Client: A phenylalanine sits in a loop at this site, among several isoleucines and charged residues. The target is a DUF2480 family protein from Bacteroidota, and the binder is a 76-residue minibinder.

Target sequence: MESIPNKIANSGLITIDLEDYYINGERMQLDIAPWLFEGIILKEKDFRQHVKDHNWSQYQDAYVSVHCSEDAIIPQWAYMLLSSALAPHANRVIYGNAEVLETVLMEEALQKADLSEYHDKRIILKGCGHLPIPPQAYMKMVSLLQPLAKSIMFGEACSTVPIYKKK

Starting design: GEEEEEKRLIKELKKLVKALKKQYQFHPGKFDEEDIDELYFLKKRFKNMMDNKNYTAEELQDLAEKMKKLLKKVEQ

In silico complex, binder last:
Amino acid sequence: MESIPNKIANSGLITIDLEDYYINGERMQLDIAPWLFEGIILKEKDFRQHVKDHNWSQYQDAYVSVHCSEDAIIPQWAYMLLSSALAPHANRVIYGNAEVLETVLMEEALQKADLSEYHDKRIILKGCGHLPIPPQAYMKMVSLLQPLAKSIMFGEACSTVPIYKKK
Amino acid sequence: GEEEEEKRLIKELKKLVKALKKQYQFHPGKFDEEDIDELYFLKKRFKNMMDNKNYTAEELQDLAEKMKKLLKKVEQ
Repeated sequence: MESIPNKIANSGLITIDLEDYYINGERMQLDIAPWLFEGIILKEKDFRQHVKDHNWSQYQDAYVSVHCSEDAIIPQWAYMLLSSALAPHANRVIYGNAEVLETVLMEEALQKADLSEYHDKRIILKGCGHLPIPPQAYMKMVSLLQPLAKSIMFGEACSTVPIYKKK
Repeated sequence: GEEEEEKRLIKELKKLVKALKKQYQFHPGKFDEEDIDELYFLKKRFKNMMDNKNYTAEELQDLAEKMKKLLKKVEQ
């Protein structure tokens, strides 16, 4: 005996939860402000000594964001040196704060997603609950879905905000 | 008045610091050791003036002239 079809599935309506694309794993921050000369300028000799003394293995398999919390004078090569030191350890290294890290991770995850199952479907993109899903993720998903979906809505199946409708 | 001149000079100094910061960010090799020390001193002096609200128009003008001189040197 066939099961009674779900009303949402029979209507071609699919709900997408962006939390399904969230990359799990430890997030770590490296703030270089303490490595600056008096919090004002980065001096190469001092900075290289800090890099040499730093325990890089603490970042093993982490998603790392690197930034400077001081309004300081920093040459671009300093961040390149940190990226090099982190490369053998971290899963991902980015420049920015924690919010930028989440934005980059979601952008990358969504860019790799196979969304072909949503062809000619009516999509509800639901709000996230507990994970720090950035606004860019919602915008990226719309950009990816709009060429192939029949419609895009935000919310829940019985309470939606229309975003896009084909033609 | 002096208050108007000070506001104008502070705005100019903020632009000069931003420009010097970008020069060091992308072209650090244009700064010799004395230039790096000067950049540190100029930034520290501006920061102290703003944090303590302790400056005169003459002091702000002197700082701006020194920042412009360094910026001109390193933009070559």

How do the two meet?

Consultant: Structures and outcomes here are computed, not measured, with each substitution's effect inferred from how a prediction rates the interface. The binder starts with helices 1 and 2 against two stretches of the target, Phe37 to Lys43 and Asp71 to Gln76. Both are mostly loop, and they offer hydrophobic surface alongside partners for salt bridges and hydrogen bonds.

Client: The first trial pairs p.Leu39His with p.Tyr40Phe in binder helix 2. Leu39 rests on target Ile41 and Ile73. Tyr40 lies against target Phe37, Glu38, Ile40 and Ile41, and hydrogen-bonds to Glu38. What happens?

Consultant: The variant is a far poorer predicted binder, so the starting design remains the current lead. The prediction cannot place it reliably on the target. A polar histidine may suit the isoleucines badly, and phenylalanine lacks tyrosine's hydroxyl, but the two effects cannot be separated.

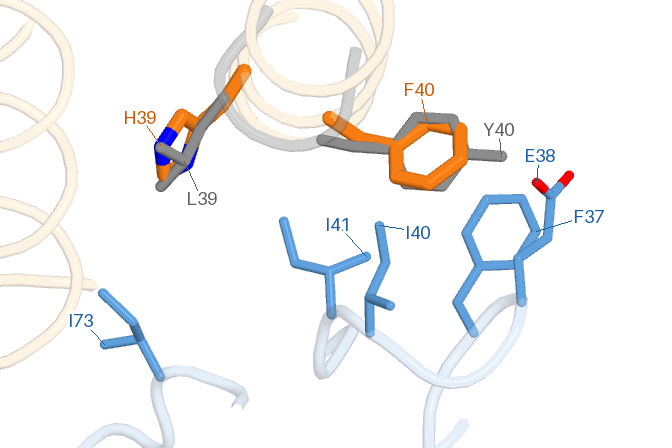
Binder p.Leu39His and p.Tyr40Phe near target Phe37, Glu38, Ile40, Ile41 and Ile73, with old side chains gray, new ones orange and target residues blue. Only one of the repeated predictions is pictured each time, with dashes for its possible hydrogen bonds; the text goes by what most predictions agree on, which may be fewer bonds.

Client: What about p.Tyr40Gly alone, removing that same ring and its hydrogen bond to target Glu38?

Consultant: It comes out ahead in the prediction and becomes the current lead. Gly40 only grazes target Ile40 and Ile41, while binder Ile36 gains contact with target Ile41. Despite its many contacts, the tyrosine may have kept the helix from settling against the loop.

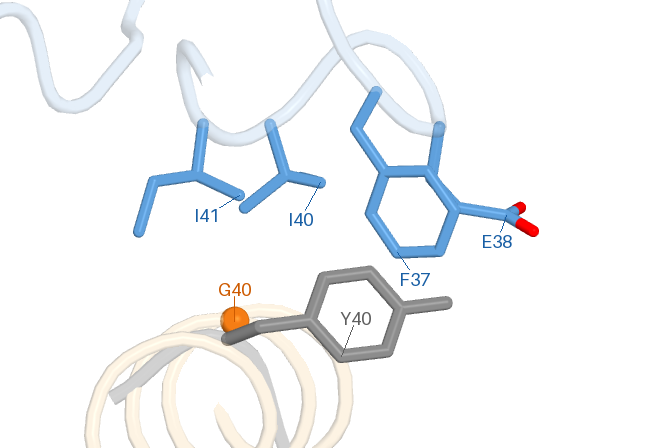
Binder p.Tyr40Gly beside target Phe37, Glu38, Ile40 and Ile41.

Client: Next are p.Lys43Phe and p.Lys47Phe, further along helix 2. Binder Lys43 lies against target Ile40 and Ile73 and forms a salt bridge with Asp71. Lys47 just brushes target Ile40.

Consultant: Together they score far below the current lead. Phe43 contacts target Ile73 and Phe47 contacts target Ile40, but that salt bridge is gone, and binder Lys21 loses its contact with Ile73. The rings may be too bulky here, though neither can be blamed individually.

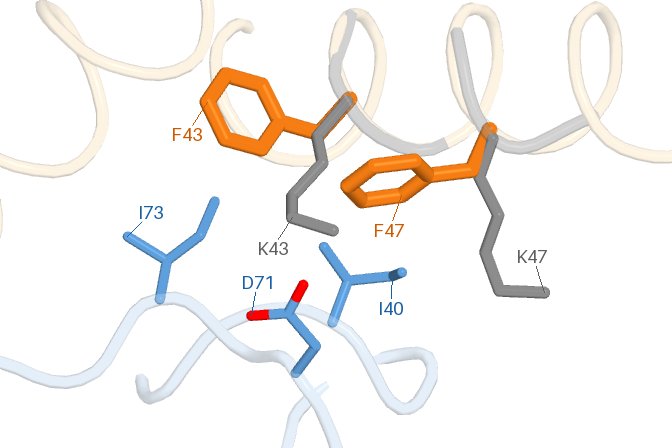
Binder p.Lys43Phe and p.Lys47Phe with target Ile40, Asp71 and Ile73.

Client: And p.Lys43Ala, shortening the same lysine that reaches target Ile40, Asp71 and Ile73?

Consultant: This is predicted to be beneficial, and it joins Gly40 in the current lead. Ala43 keeps only the contact with target Ile40. A methyl group plausibly fits this hydrophobic spot well enough to outweigh the lost salt bridge.

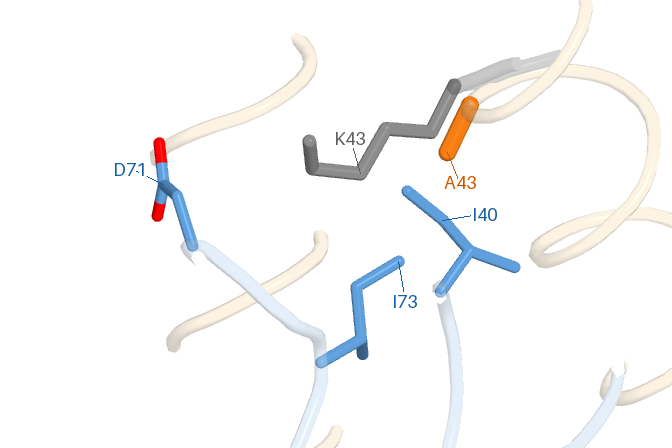
Binder p.Lys43Ala with target Ile40, Asp71 and Ile73.

Client: How do p.Lys18Arg and p.Ile36Val fare together? Lys18, in helix 1, has no stable target contact, and Ile36, in helix 2, now leans on target Lys43.

Consultant: They score about level with the current lead and are not kept. Arg18 finds no regular partner, and Val36 rests on target Ile41. A slightly smaller branched side chain seems acceptable there.

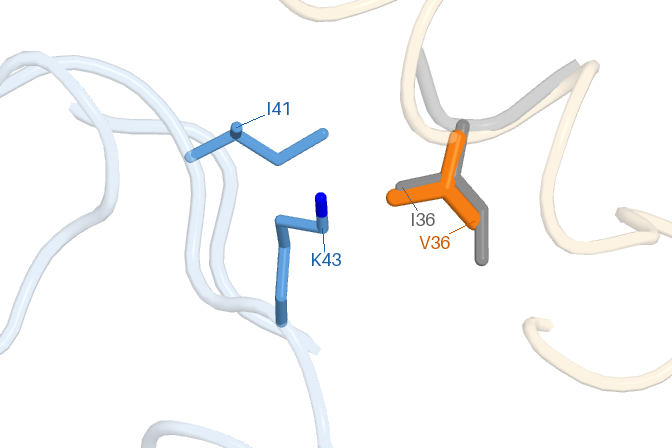
Binder p.Ile36Val near target Ile41 and Lys43.

Client: Then p.Glu4Pro, early in helix 1, where the glutamate makes no lasting contact with the target?

Consultant: It is predicted to be neutral, and the current lead stands. Pro4 is also off the interface, although binder Gln25 gains packing against target Gln76. Proline usually disrupts helices, but is probably tolerated this close to the start of one.

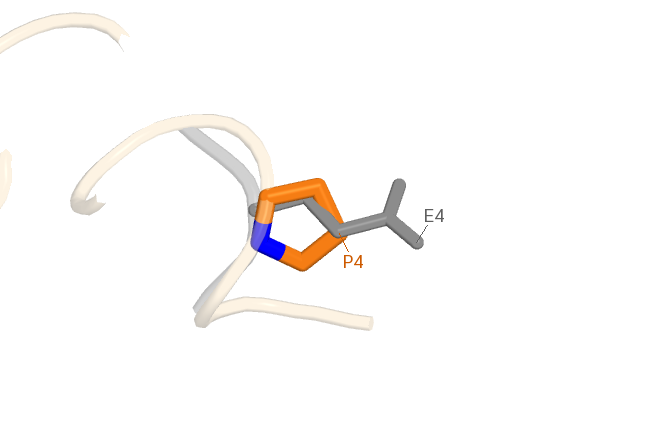
Binder p.Glu4Pro, with no target residue near enough to draw.

Client: Another trial combines p.Glu3Ser and p.Lys11Arg in helix 1. Neither original residue consistently touches the target.

Consultant: The pair comes out about even in the prediction and is left behind. Neither replacement engages the target, which probably explains why so little changes.

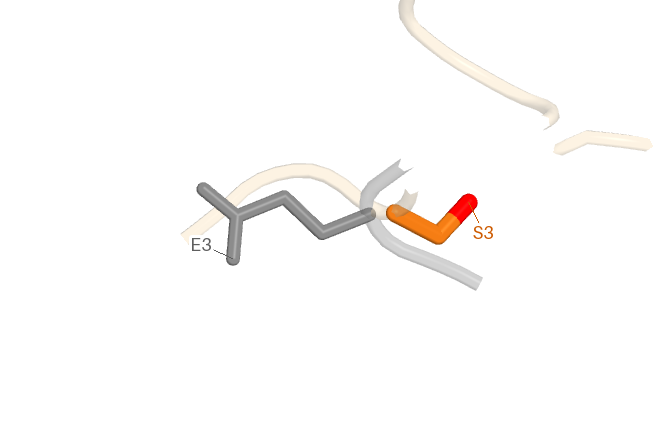
Binder p.Glu3Ser, with no target residue in range.

Client: What does p.Lys53Gly do? That lysine sits in a binder loop without a regular target partner.

Consultant: The variant is neither a better nor a poorer predicted binder, so Lys53 stays. Gly53 makes no stable contact either, and the loop presumably accommodates its flexibility.

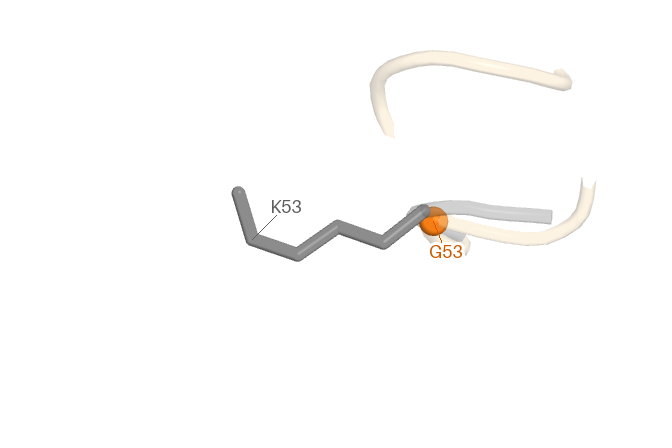
Binder p.Lys53Gly, with no target residue close by.

Client: Now take p.Gly40Ile with p.Ala43Ile in helix 2. Gly40 skims target Ile40 and Ile41, and Ala43 sits against target Ile40.

Consultant: That combination is predicted to be strongly deleterious and is dropped. No dependable bound arrangement emerges. The substitutions are not tested separately, but crowding would fit the earlier gains from shrinking each position. Even a hydrophobic surface needs room for a hydrophobic side chain.

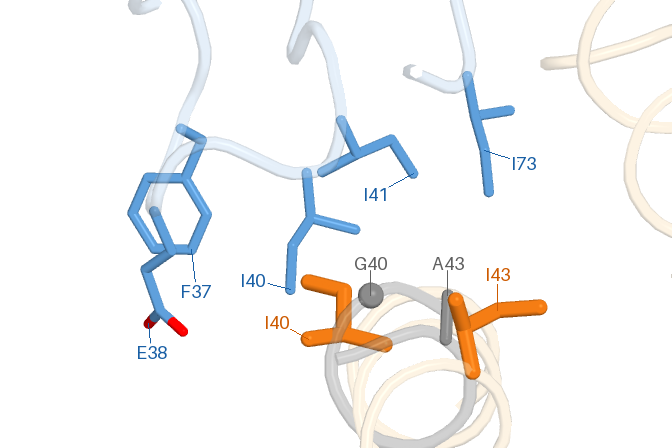
Binder p.Gly40Ile and p.Ala43Ile with target Phe37, Glu38, Ile40, Ile41 and Ile73.

Client: How about p.Asp37Tyr? This helix 2 aspartate forms a salt bridge with target Lys43.

Consultant: It comes out behind the current lead in the prediction. Tyr37 lies against target Phe37, but the aromatic contact apparently does not repay the loss of the charge pair.

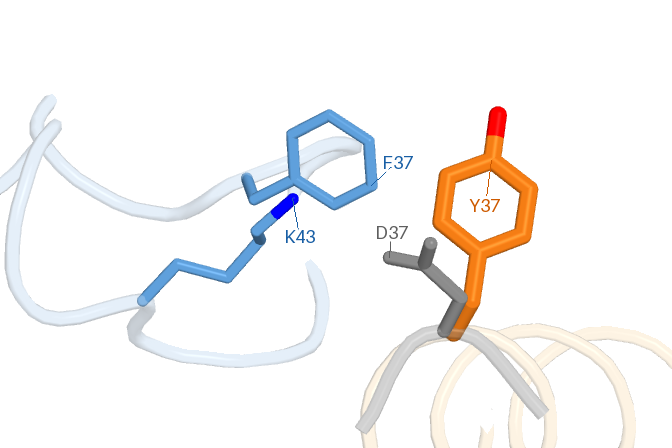
Binder p.Asp37Tyr with target Phe37 and Lys43.

Client: In helix 3, p.Ala57Val comes with p.Leu70Ile. Neither original residue has a persistent contact with the target. What is the result?

Consultant: The variant is a better predicted binder, and both substitutions enter the current lead. Val57 and Ile70 remain off the interface, while binder Phe41 gains contacts with target Phe37 and Glu38. Altered packing within the binder might shift helix 2, but the contacts do not establish that, or which substitution matters.

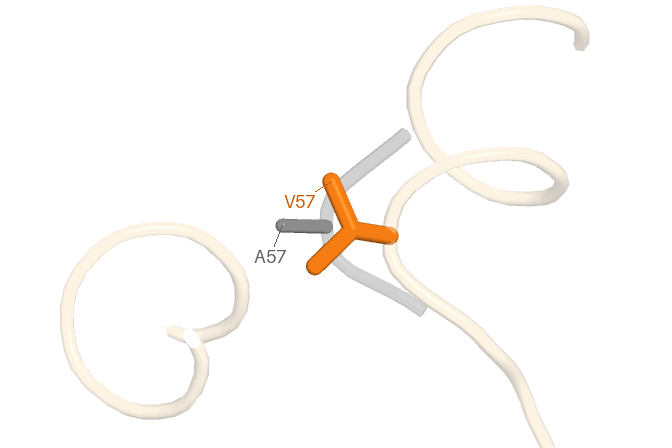
Binder p.Ala57Val, with no target residue near enough to show.

Client: Next is p.Tyr24Ile in helix 1. Tyr24 nestles against target Ile41, Ile73, Ile74 and Pro75, and hydrogen-bonds to the backbone of target Leu42.

Consultant: It scores far below the current lead, and its placement on the target is uncertain. Isoleucine is shorter and has no hydroxyl, so it probably cannot span both target loops, and it cannot supply that hydrogen bond.

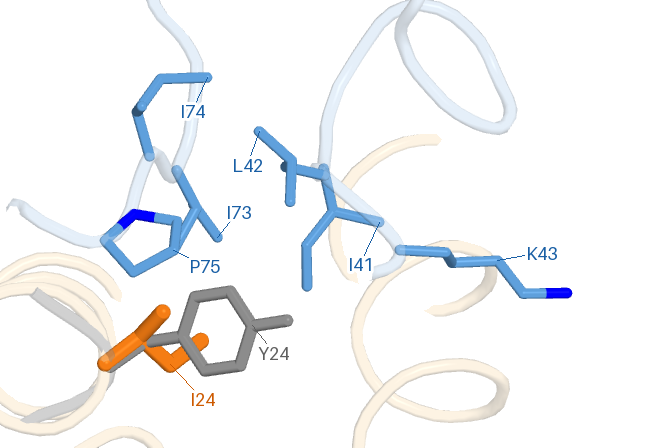
Binder p.Tyr24Ile among target Ile41, Leu42, Lys43, Ile73, Ile74 and Pro75.

Client: What of p.Lys44Glu in helix 2? In the current lead, Lys44 has only glancing contact with target Glu38 and Ile40.

Consultant: The substitution is predicted to be deleterious, so the lysine stays. Glu44 brushes the same residues, and contacts alone do not explain the drop. Repulsion from the negative charge of target Glu38 is a reasonable guess.

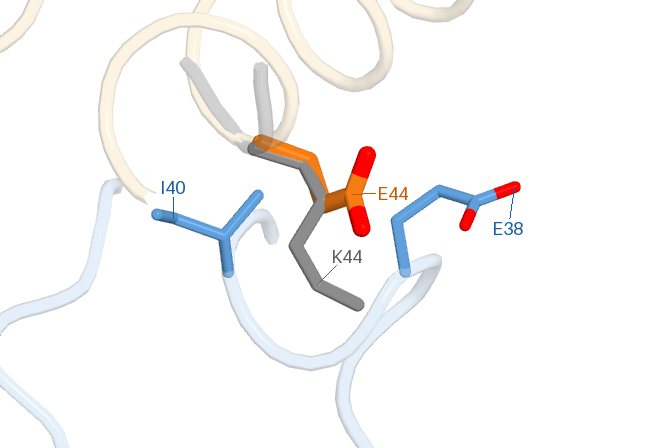
Binder p.Lys44Glu near target Glu38 and Ile40.

Client: And p.Ile36Tyr? At this stage, that helix 2 isoleucine rests on target Ile41 and Lys43.

Consultant: This one falls far behind in the prediction, with no trustworthy bound position, and is not kept. Since valine is tolerated in the earlier pair, the likely limit is size: the space takes a compact aliphatic group but not a long aromatic one.

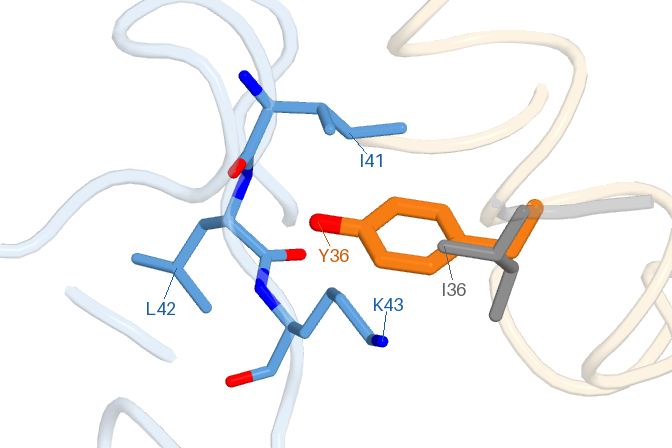
Binder p.Ile36Tyr, laid onto the earlier design's pose, with target Ile41, Leu42 and Lys43.

Client: What happens with p.Lys21Tyr in helix 1? Lys21 lies along target Asp71 and Ile73 and forms a salt bridge with the aspartate.

Consultant: The result is a much poorer predicted binder than the current lead. Tyr21 contacts target Asp71, Ala72 and Ile73 and hydrogen-bonds to the Asp71 backbone, and binder Phe26 now touches target Gln76. However, the salt bridge disappears, as does a hydrogen bond from binder Gln25 to Gln76. Those polar interactions seem worth more than the added contacts.

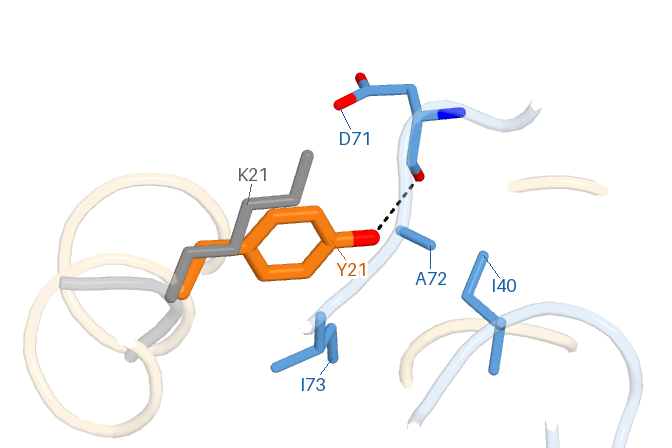
Binder p.Lys21Tyr with target Ile40, Asp71, Ala72 and Ile73.

Client: Consider p.Asp51Lys, a charge reversal in helix 2 at a residue with no stable target contact.

Consultant: It is predicted to be neutral and is not carried forward. Lys51 has no regular target partner either. Binder Lys47 gains a salt bridge with target Glu70, which apparently adds little, perhaps because water competes for charges at the rim of an interface.

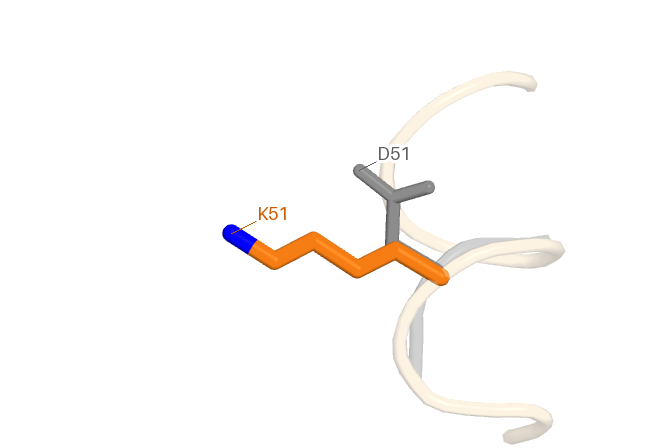
Binder p.Asp51Lys, with no target residue within drawing range.

Client: How does p.Phe41Tyr fare? Binder Phe41, in helix 2, sits against target Phe37 and Glu38.

Consultant: It scores about the same as the current lead, which keeps Phe41. Tyr41 touches the same residues, suggesting that the ring provides the contact and the hydroxyl makes little difference.

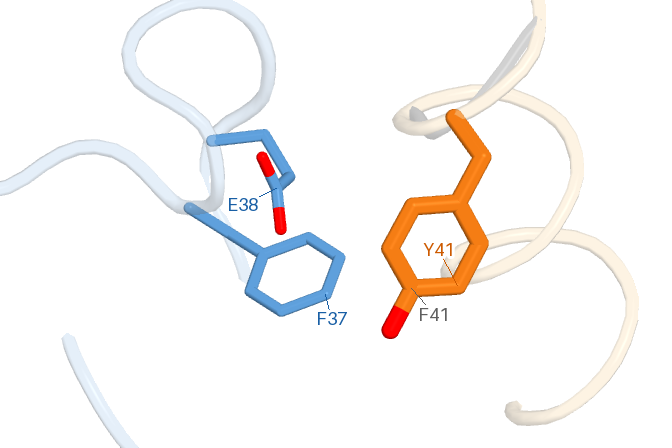
Binder p.Phe41Tyr beside target Phe37 and Glu38.

Client: Which design is best overall?

Consultant: The one carrying p.Tyr40Gly, p.Lys43Ala, p.Ala57Val and p.Leu70Ile. It is a far better predicted binder than the starting design, and its interface is modelled with confidence.

Final design: GEEEEEKRLIKELKKLVKALKKQYQFHPGKFDEEDIDELGFLAKRFKNMMDNKNYTVEELQDLAEKMKKILKKVEQ

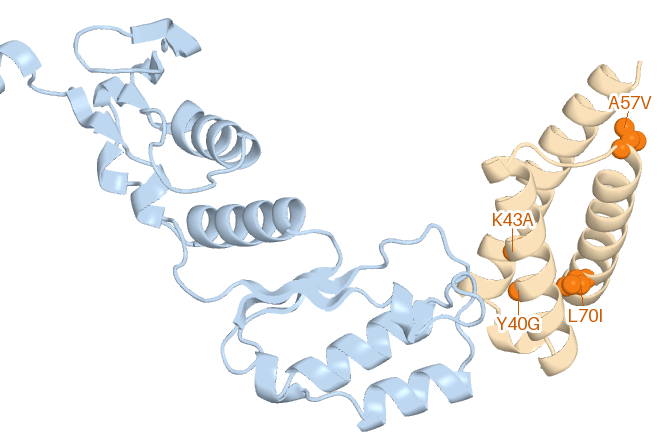
The whole final complex, with the target pale blue, the binder pale orange and side chains that differ from the start as orange spheres.

Client: So what does this target want from a binder?

Consultant: On binder helix 1, the predictions favor a tyrosine at 24, spanning the target's hydrophobic loops and hydrogen-bonding to the Leu42 backbone, and a lysine at 21, paired with target Asp71. Binder Gln25 hydrogen-bonds to target Gln76 and binder Pro28 rests on target Pro75, though no trial varies either.

On helix 2, they favor a compact aliphatic residue at 36, an aspartate at 37 for target Lys43, and very small residues at 40 and 43, namely glycine and alanine. Phenylalanine and tyrosine serve about equally at 41, and lysine is preferred to glutamate at 44. Binder Leu39 covers target Ile41 and Ile73, but is never changed alone. In helix 3, Val57 and Ile70 are favored as a pair, presumably acting indirectly.

The predictions argue against bulk at binder positions 40 and 43, a large ring at 36, and trading the salt bridges at 21 and 37 for aromatic contacts. They favor a binder that keeps its tyrosine anchor and those charge pairs while leaving room for the target loop around Ile40 and Ile41.